Researcher: A proline stands out at this site, in a loop rich in glycine. The target is RuvA, a subunit of the Holliday junction branch migration complex, from a Marinimicrobia bacterium, and the binder is an antibody Fv.

Target sequence, possibly a single domain: MIESIKGILNKKDPTLAIIDVGGIRLGVNITLSTYEKLGDIDASIELLTYLNVREDIMELYGFFDSSERYLFKQLTSVNGIGPKSALNILSGTSPNSFKKNIINGDIGSLTSIPGIGTKTAKRIIIELKDKFIDGGETVDLGFQLDSNEKDTIDDVVKVLLSLGYNRNLIDKAVSKIATKEVLKDDLENIIKMTLKKL

Starting Fv: VH: QVQLQQSGAELVKPGASVKLSCKASGYTFTSGVMQWVKQRPGQGLEWIGEINTDNGEENYNQKFKGKATLTVDTSSSTAYMQLSSLTSEDSAVYYCANLGGVKLYWGQGTTLTVSS VL: DVVMTQTPLSLPVSLGDQASISCRSSQSLVDDDGNNYLHWYLQKPGQSPKLLIYKASNRASGVPDRFSGSGSGTDFTLKISRVEAEDLGVYFCSQNYVRPLTFGGGTKLEIK

Predicted structure:
């Protein structure tokens, strides 16, 4: 409903920002990570948002980037995790560590996040693990990949991303050169072959 | 301004139970986690556990399982800790704390004395 | 459990001296994004702990510039560049990376 808001930062604290939008002062619930990226009071700011509408409550949630908002939406999709709990969870961890612990099924590490007990950790893993694995970037090569071949492709993509190439161009280049035989070569050689197709 | 206002000092007999309270103000109570910490003279600080103030889920230090029970009342923005089967080892100052995020706040503490 | 080891246990100083307090954890407190979940508190006599430094190196609001925190992973240091009388008390490090939360044993800062 509301994609983002842009206005003047009127007040801030680690859980709430007040943003003045044309004379309307909106209270926006935020994460610690978003708080740390807010500018000074009276600066212009734009936050990506999520509007929670209930029978007797209208609450606005704000995020500095789309990655944080996506993770928030995924957390709120888990039965028993409301928007305020999701915000608290995101304030007590980091995005990469959190995703890794979910993918690995690491209950112990998840329960170390404030507000996550064993029941919630298990539910998070059951409901989100496959979404984060399936949402991972994969190249369609037209043949089945074993785990070693997937790791090799992931390493090639990672190196080329670090060199500044566009992901879409990388995927196209990999699809032109990757065969079962090529994927058995040394990583350096596969990267060189892929670079020739960029 | 965030405030955590704890209940007053308690003097209780061994074997009894006591329920300590912690009233929060200055923030949305259900957006946080309430934690409890024990401090005995010369013993330093021990984390007792925490309770999610939104969904009521508890997480205890194994040392305090069976000793402490954490609850919340969202309508009054109050967290509670019940200590059972009290002994002289339970005589301490008990703090509630909001130890999430950059605003790490502590209550003023409640002194519990278990008379011998 | 993560063991937090503070040294020294007692630190007598003269007013105006530099003070340095060490905290060592039995495992790394740094996450994949580089955050260190190590915090420093001061507890003055008869008071609750007050936050000085969060995430190893960030001063809490209202904390004087003479306080600084450093370190990463397992080894952390709190420094007071010029000790004042109001700095007396017990200093604790704490970690909130792994449950249960654990605290250092404390360092009593006292005037000679």
């Amino acid at each position: 409903m509301i994609e983002s808001i842009k206005g003047i930062l009127n007040k801030k604290d680690p859980t709430l920002a007040i943003i003045d939008v044309g004379g309307i002062r909106l209270g926006v619930n935020i994460t610690l990570s978003t708080y740390e990226k807010l500018g000074d009071i009276d600066a212009s700011i734009e936050l990506l948002t999520y509007l929670n509408v209930r029978e007797d409550i209208m609450e606005l949630y704000g995020f500095f980037d789309s990655s944080e908002r996506y993770l928030f939406k995924q957390l709120t999709s888990v039965n028993g995790i409301g928007p305020k709990s999701a915000l608290n969870i995101l304030s007590g961890t980091s995005p990469n560590s959190f995703k890794k612990n979910i993918i690995n099924g690491d209950i112990g590490s998840l329960t170390s996040i404030p507000g996550i007990g064993t029941k919630t950790a298990k539910r998070i893993i059951i409901e989100l693990k496959d979404k984060f694995i399936d949402g991972g970037e994969t190249v369609d090569l037209g043949f089945q990949l074993d785990s070693n071949e997937k790791d090799t492709i992931d390493d090639v993509v990672k190196v080329l991303l670090s060199l500044g190439y566009n992901r879409n161009l990388i995927d196209k280049a990999v699809s032109k050169i990757a065969t079962k035989e090529v994927l058995k070569d040394d990583l350096e050689n596969i990267i060189k072959m892929t670079l020739k197709k960029l | 301004q965030v405030q955590l206002q704890q209940s007053g000092a308690e003097l209780v007999k061994p074997g009894a139970s006591v329920k300590l309270s912690c009233k929060a103000s200055g923030y949305t109570f259900t957006s946080g986690v309430m934690q409890w910490v024990k401090q005995r003279p010369g013993q330093g600080l021990e984390w007792i556990g925490e309770i999610n103030t939104d969904n009521g889920e508890e997480n205890y230090n194994q040392k305090f399982k069976g000793k402490a029970t954490l609850t919340v009342d969202t309508s009054s923005s109050t967290a509670y800790m019940q200590l059972s089967s009290l002994t002289s080892e339970d005589s301490a100052v008990y703090y509630c704390a909001n130890l999430g995020g950059v605003k790490l706040y502590w209550g003023q503490g409640t002194t519990l004395t278990v008379s011998s | 459990d993560v063991v937090m080891t503070q040294t020294p246990l007692s630190l007598p100083v003269s007013l105006g001296d530099q003070a340095s307090i060490s905290c060592r954890s039995s495992q790394s407190l740094v996450d994949d994004d580089g955050n260190n979940y190590l915090h420093w508190y001061l507890q003055k006599p008869g008071q609750s702990p007050k936050l000085l430094i969060y995430k190893a190196s960030n001063r809490a609001s209202g904390v004087p510039d003479r306080f600084s925190g450093s370190g990463s992973g397992t080894d952390f240091t709190l420094k007071i560049s010029r000790v004042e009388a109001e700095d007396l008390g017990v200093y604790f490090c704490s970690q909130n990376y792994v449950r249960p939360l654990t605290f250092g044993g404390g360092t009593k800062l006292e005037i000679k």

Modeller: That is target Pro114, numbering each chain sequentially, without an antibody scheme. All structures and changes in binding here are predictions, not measurements. Each step is compared with the reference, the best design so far.

Researcher: What does heavy-chain p.Thr28Asp/p.Gly100Phe do?

Modeller: It ranks better and becomes the reference. In CDR-H1, Thr28 only rests against target Lys84, whereas Asp forms a salt bridge with it. In CDR-H3, Phe100 reaches target Thr15 where glycine has no steady contact, and heavy-chain Leu99 now meets target Pro114. Either the charge pair or the added surface could be responsible.

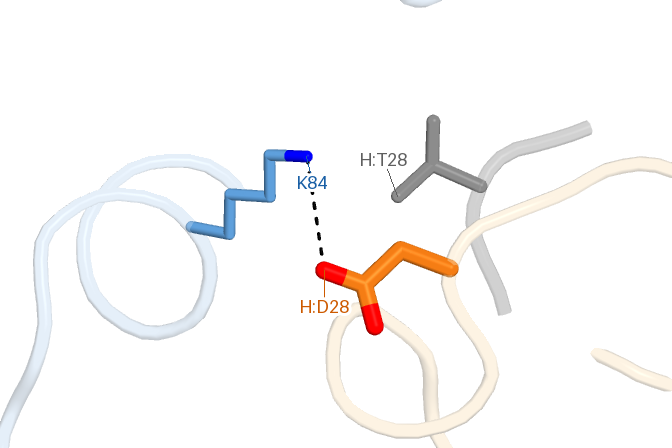
Heavy-chain p.Thr28Asp beside target Lys84, with the old side chain gray, the new one orange and the target blue. These views use one predicted model apiece and draw its polar contacts as dashes; a bond that most other predictions lack is treated as absent in the text.

Researcher: And heavy-chain p.Asp54Glu with light-chain p.Asn58Lys?

Modeller: This is expected to be a stronger binder, and both changes are kept. The longer Glu54 in CDR-H2 retains the hydrogen bond to target Ser85 and adds one to the target Gly82 backbone. In CDR-L2, Lys58 settles against target Glu36, which Asn only grazes. Reach and complementary charge may both help.

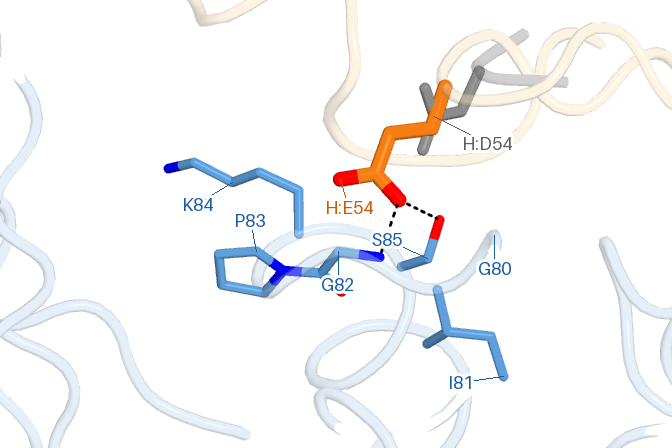
Heavy-chain p.Asp54Glu with target Gly80 to Ser85.

Researcher: What about heavy-chain p.Asn52Lys/p.Leu99Lys?

Modeller: By the model, it is far less likely to bind. In the reference, CDR-H2 Asn52 hydrogen-bonds to the target Gly115 backbone and CDR-H3 Leu99 lies against target Pro114. The variant cannot be placed reliably, so its contacts are unknown. Long, charged side chains may be hard to bury against this loop.

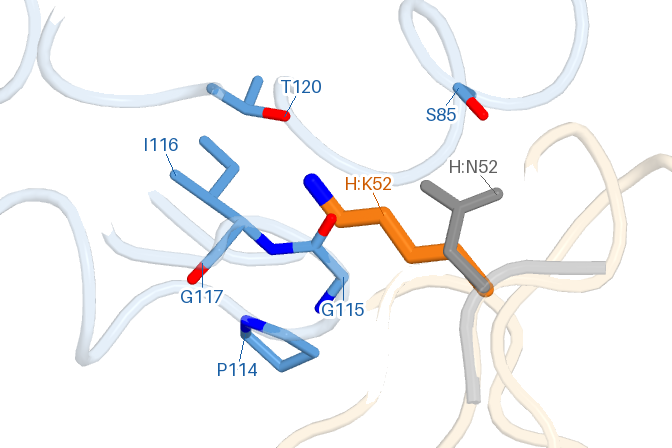
Heavy-chain p.Asn52Lys, overlaid on the earlier design's pose, with target Ser85, Pro114 to Gly117 and Thr120.

Researcher: How does heavy-chain p.Val102His fare?

Modeller: It ranks about the same, so Val stays. Both side chains only brush target Leu32 and Ser91 from CDR-H3. Heavy-chain Gly101 loses its backbone hydrogen bond to target Asn88, at no evident cost.

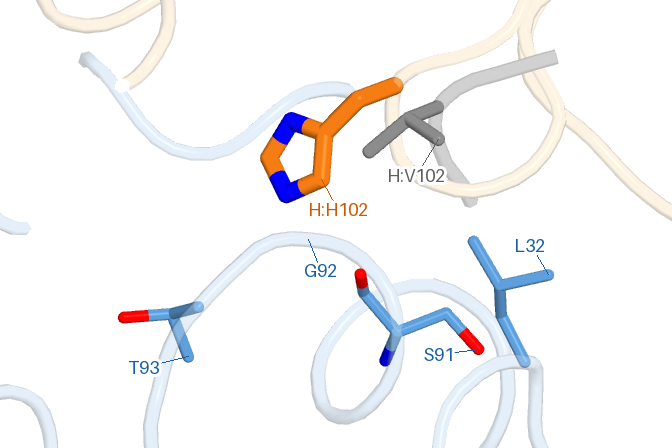
Heavy-chain p.Val102His near target Leu32 and Ser91 to Thr93.

Researcher: What comes of light-chain p.Asn96Thr/p.Val98Gln/p.Arg99Leu?

Modeller: The design is more likely to bind, by the model, and this CDR-L3 set is carried forward. Arg99 hydrogen-bonds to the target backbone from Thr111 to Ile113. Leu instead lies across target Ser112, Ile113 and Pro114, with a main-chain hydrogen bond to Ser112. Thr96 newly skims target Pro114, and Gln98 touches target Ser112 as lightly as Val. Nonpolar cover for the proline is a plausible reason, though Leu is not tested alone.

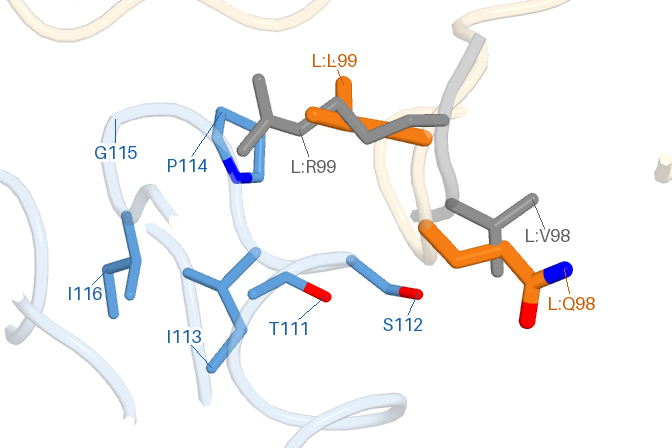
Light-chain p.Val98Gln/p.Arg99Leu with target Thr111 to Ile116.

Researcher: And heavy-chain p.Gly32Ala with light-chain p.Tyr37Asp?

Modeller: That ranks far worse and is dropped. CDR-L1 Tyr37 covers target Gly92 and Thr93 and hydrogen-bonds to the target Ser94 backbone, while the short Asp holds no steady contact. CDR-H1 position 32 just grazes target Asn88 either way, and heavy-chain Asn52 loses its bond to target Ser85. The missing tyrosine is the likelier cause.

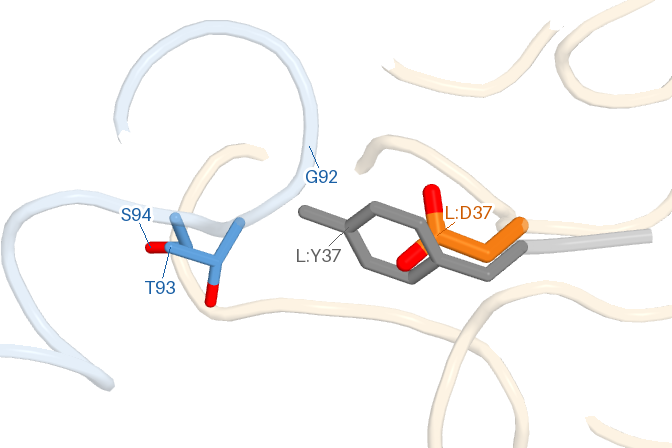
Light-chain p.Tyr37Asp near target Gly92, Thr93 and Ser94.

Researcher: What happens with heavy-chain p.Glu57Leu?

Modeller: A much weaker binder is expected, so Glu stays. From CDR-H2, Glu57 hydrogen-bonds to the backbone of target Gly117, Lys119 and Thr120, and to the Thr120 side chain. Backbone NH groups at the start of a helix typically suit a carboxylate. Leu cannot accept those bonds and only skims target Gly80 and Thr120, while heavy-chain Asn52 loses its hold on target Gly115. As a lone change, it ties the loss to this position.

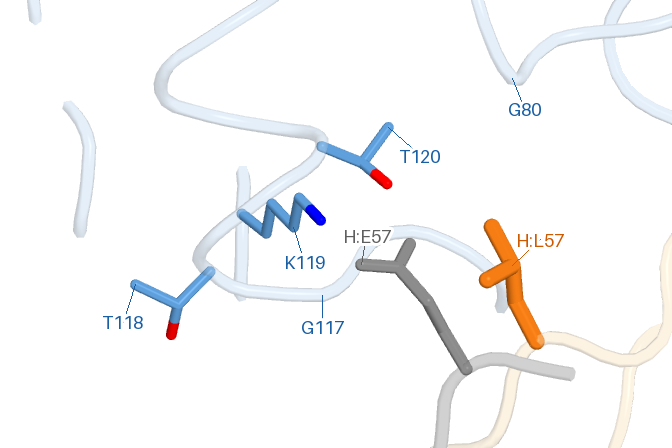
Heavy-chain p.Glu57Leu with target Gly80 and Gly117 to Thr120.

Researcher: How about heavy-chain p.Asp28Glu/p.Val102Ala with light-chain p.Leu99Ile?

Modeller: It ranks far below the reference. Glu28 keeps the charge but loses the salt bridge to target Lys84, suggesting that length matters. Ala102, like Val, makes only glancing contact. Light-chain Ile99 keeps the main-chain bond and trades target Ile113 for Thr111. The salt bridge is the clearest loss, but the changes cannot be separated.

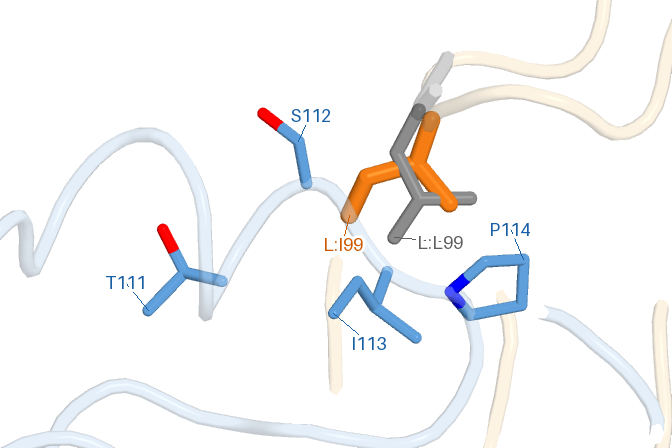
Light-chain p.Leu99Ile with target Thr111 to Pro114.

Researcher: And heavy-chain p.Thr30Glu/p.Glu54Asn with light-chain p.Asp33His?

Modeller: The ranking hardly moves, and the reference stands. Asn54 still bonds to target Gly82 but gives up the bonds to Lys84 and Ser85. CDR-H1 position 30 remains peripheral. In CDR-L1, His33 keeps target Asn96 and releases Ser94, and neighbouring Asp32 loses its salt bridge to target Lys100. New hydrogen bonds, from heavy-chain Ser31 to target Asn88 and heavy-chain Asn55 to target Thr120, may compensate.

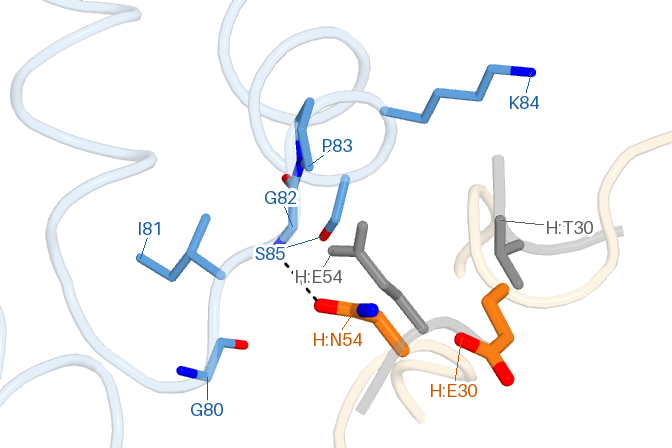
Heavy-chain p.Thr30Glu/p.Glu54Asn with target Gly80 to Ser85.

Researcher: What does heavy-chain p.Val33Pro with light-chain p.Asn35Gln/p.Tyr37Arg give?

Modeller: The model makes binding far less likely. Arg37 hydrogen-bonds to the target Gly92 backbone but loses the tyrosine's broad contact and its bond to target Ser94. Nearby, Gln35 loses a faint touch on that serine. In CDR-H1, Pro33 adds target Pro114 to the Gly115 contact, though heavy-chain Asn52 and Glu54 each lose a bond. Losing the ring may matter again, as may proline's rigidity.

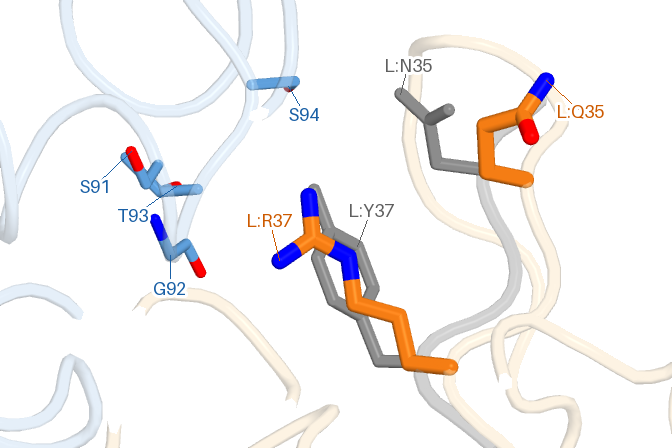
Light-chain p.Asn35Gln/p.Tyr37Arg with target Ser91 to Ser94.

Researcher: And heavy-chain p.Thr53Pro?

Modeller: Expected binding is essentially unchanged, and Thr stays. Neither residue has a steady target contact, and CDR-H2 appears to tolerate proline here.

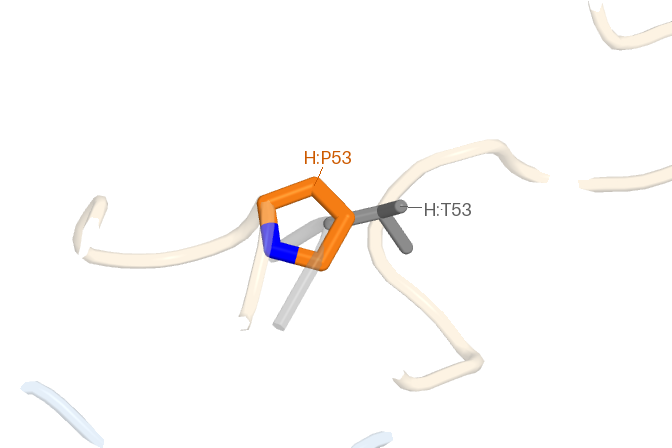
Heavy-chain p.Thr53Pro, with no target residue close enough to draw.

Researcher: What about light-chain p.Tyr54Asn/p.Leu99Gly/p.Leu101Ala?

Modeller: This is expected to be a far weaker binder and is set aside. Framework Tyr54 leans on target Leu32, whereas Asn only grazes target Glu36. In CDR-L3, Gly99 keeps a backbone bond to target Ser112 but has no side chain to cover the loop, and Ala101 loses a slight touch on target Pro114. Every change removes nonpolar surface, which probably explains their joint cost.

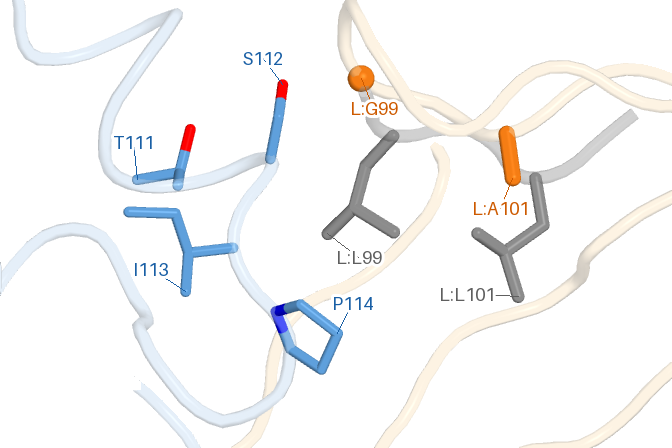
Light-chain p.Leu99Gly/p.Leu101Ala with target Thr111 to Pro114.

Researcher: How does heavy-chain p.Glu50Ala/p.Gly101Tyr do?

Modeller: It ranks much worse. CDR-H2 Glu50 sits against target Pro114 and hydrogen-bonds to the Gly115 backbone, while Ala scarcely reaches either. In CDR-H3, Tyr101 gains contact with target Ser91 and Gly92 but loses glycine's backbone bond to target Asn88. Light-chain Leu99 also loses its bond to target Ser112. Added bulk apparently cannot offset a looser hold on the proline loop, and may contribute to it.

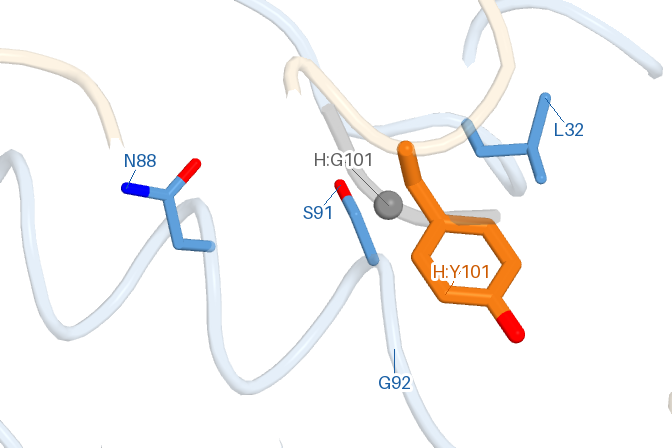
Heavy-chain p.Gly101Tyr with target Leu32, Asn88, Ser91 and Gly92.

Researcher: And heavy-chain p.Asp28Trp with light-chain p.Tyr37His?

Modeller: It is less likely to bind, by the model, so neither is kept. Trp28 gives up the salt bridge to target Lys84 and finds no steady partner. His37 is aromatic but shorter than Tyr, only brushing target Gly92 and Thr93 and missing the Ser94 bond. Either loss could account for the result.

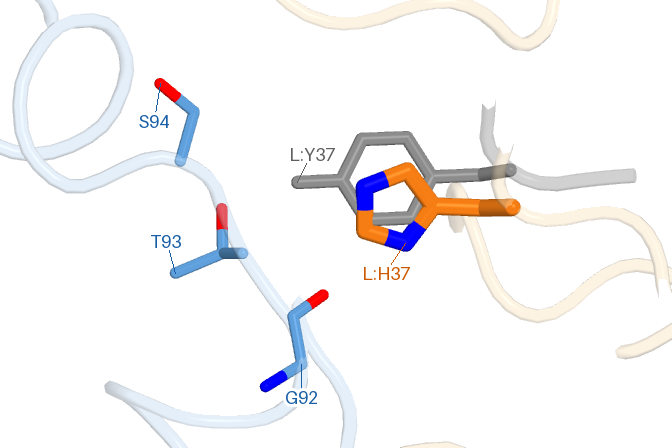
Light-chain p.Tyr37His near target Gly92, Thr93 and Ser94.

Researcher: What does heavy-chain p.Lys103Ile do?

Modeller: It ranks better and takes over as the reference. CDR-H3 Lys103 lies against target Pro14, yet Ile has no steady target contact. Instead, heavy-chain Phe100 gains target Pro14, Thr31 and Asn88. Heavy-chain Gly101 loses its Asn88 bond, and light-chain Leu99 slips off target Ile113 and Pro114. The benefit seems indirect, perhaps because replacing the lysine lets the ring settle in.

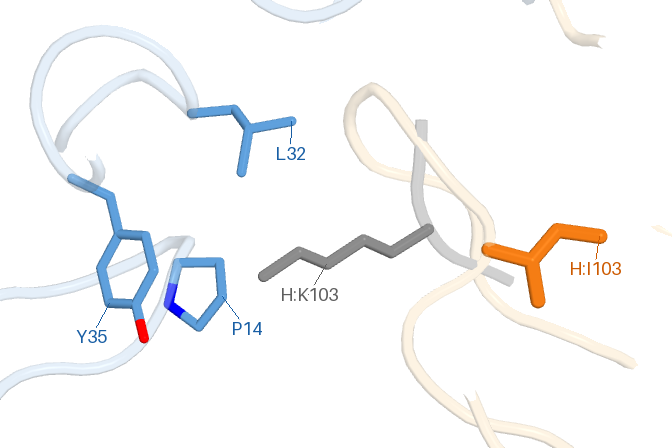
Heavy-chain p.Lys103Ile with target Pro14, Leu32 and Tyr35.

Researcher: And light-chain p.Asp32Glu/p.Asp33Asn?

Modeller: It ranks level with the reference and is not adopted. Glu32 exchanges the target Lys100 salt bridge and Ser97 bond for a bond to Ser94 and contact with Asn96. Asn33 loses its bonds to target Ser94 and Asn96, and light-chain Asp31 also releases Ser94. Light-chain Leu99 regains target Pro114, but the contacts do not fully explain why these CDR-L1 losses cost so little.

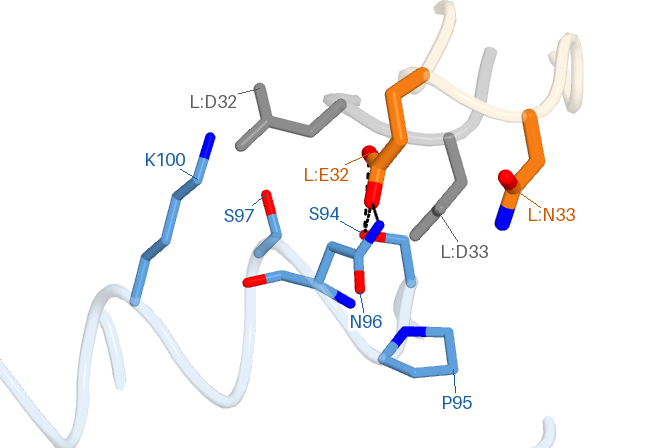
Light-chain p.Asp32Glu/p.Asp33Asn with target Ser94 to Ser97 and Lys100.

Researcher: Which design is best overall?

Modeller: The one carrying heavy-chain p.Thr28Asp/p.Asp54Glu/p.Gly100Phe/p.Lys103Ile and light-chain p.Asn58Lys/p.Asn96Thr/p.Val98Gln/p.Arg99Leu. It ranks far better than the start, with a confidently predicted interface.

Final Fv: VH: QVQLQQSGAELVKPGASVKLSCKASGYDFTSGVMQWVKQRPGQGLEWIGEINTENGEENYNQKFKGKATLTVDTSSSTAYMQLSSLTSEDSAVYYCANLFGVILYWGQGTTLTVSS VL: DVVMTQTPLSLPVSLGDQASISCRSSQSLVDDDGNNYLHWYLQKPGQSPKLLIYKASKRASGVPDRFSGSGSGTDFTLKISRVEAEDLGVYFCSQTYQLPLTFGGGTKLEIK

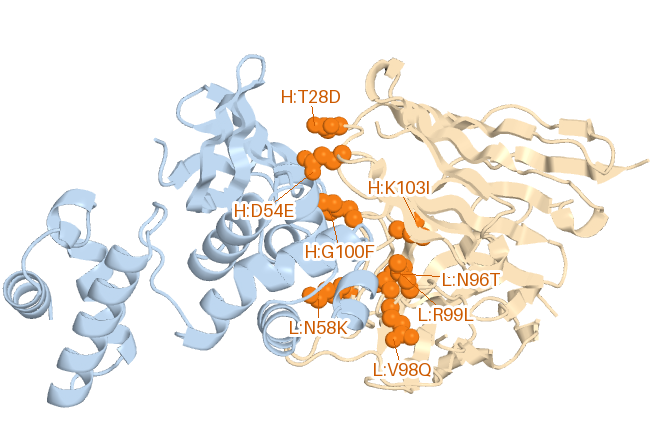
The final complex, with the target pale blue, the binder pale orange and side chains that differ from the start as orange spheres.

Researcher: So what does this target want from a binder?

Modeller: The predictions favor hydrogen-bond acceptors facing its exposed backbone. The clearest is heavy-chain Glu57 at target Gly117 and Thr120, supported by heavy-chain Glu50 and Asn52 at target Gly115. They also favor matched charges, with heavy-chain Asp28 at target Lys84 and light-chain Lys55 and Lys58 near target Glu36.

Nonpolar contact comes from heavy-chain Phe100 around target Pro14 and Thr15, helped by Ile103, from heavy-chain Leu99 at target Pro114, and from light-chain Leu99 and Tyr54 at target Ser112 and Leu32. Light-chain Tyr37 is worth keeping, since every design replacing it ranks worse, although it is not among the final model's main contacts. Most of this evidence comes from grouped changes.

Heavy-chain position 53 and the light-chain 32 and 33 pair look more forgiving. The predictions argue against lysines facing the proline loop, shrinking the side chains that cover it, and exchanging heavy-chain Glu57 for a nonpolar residue.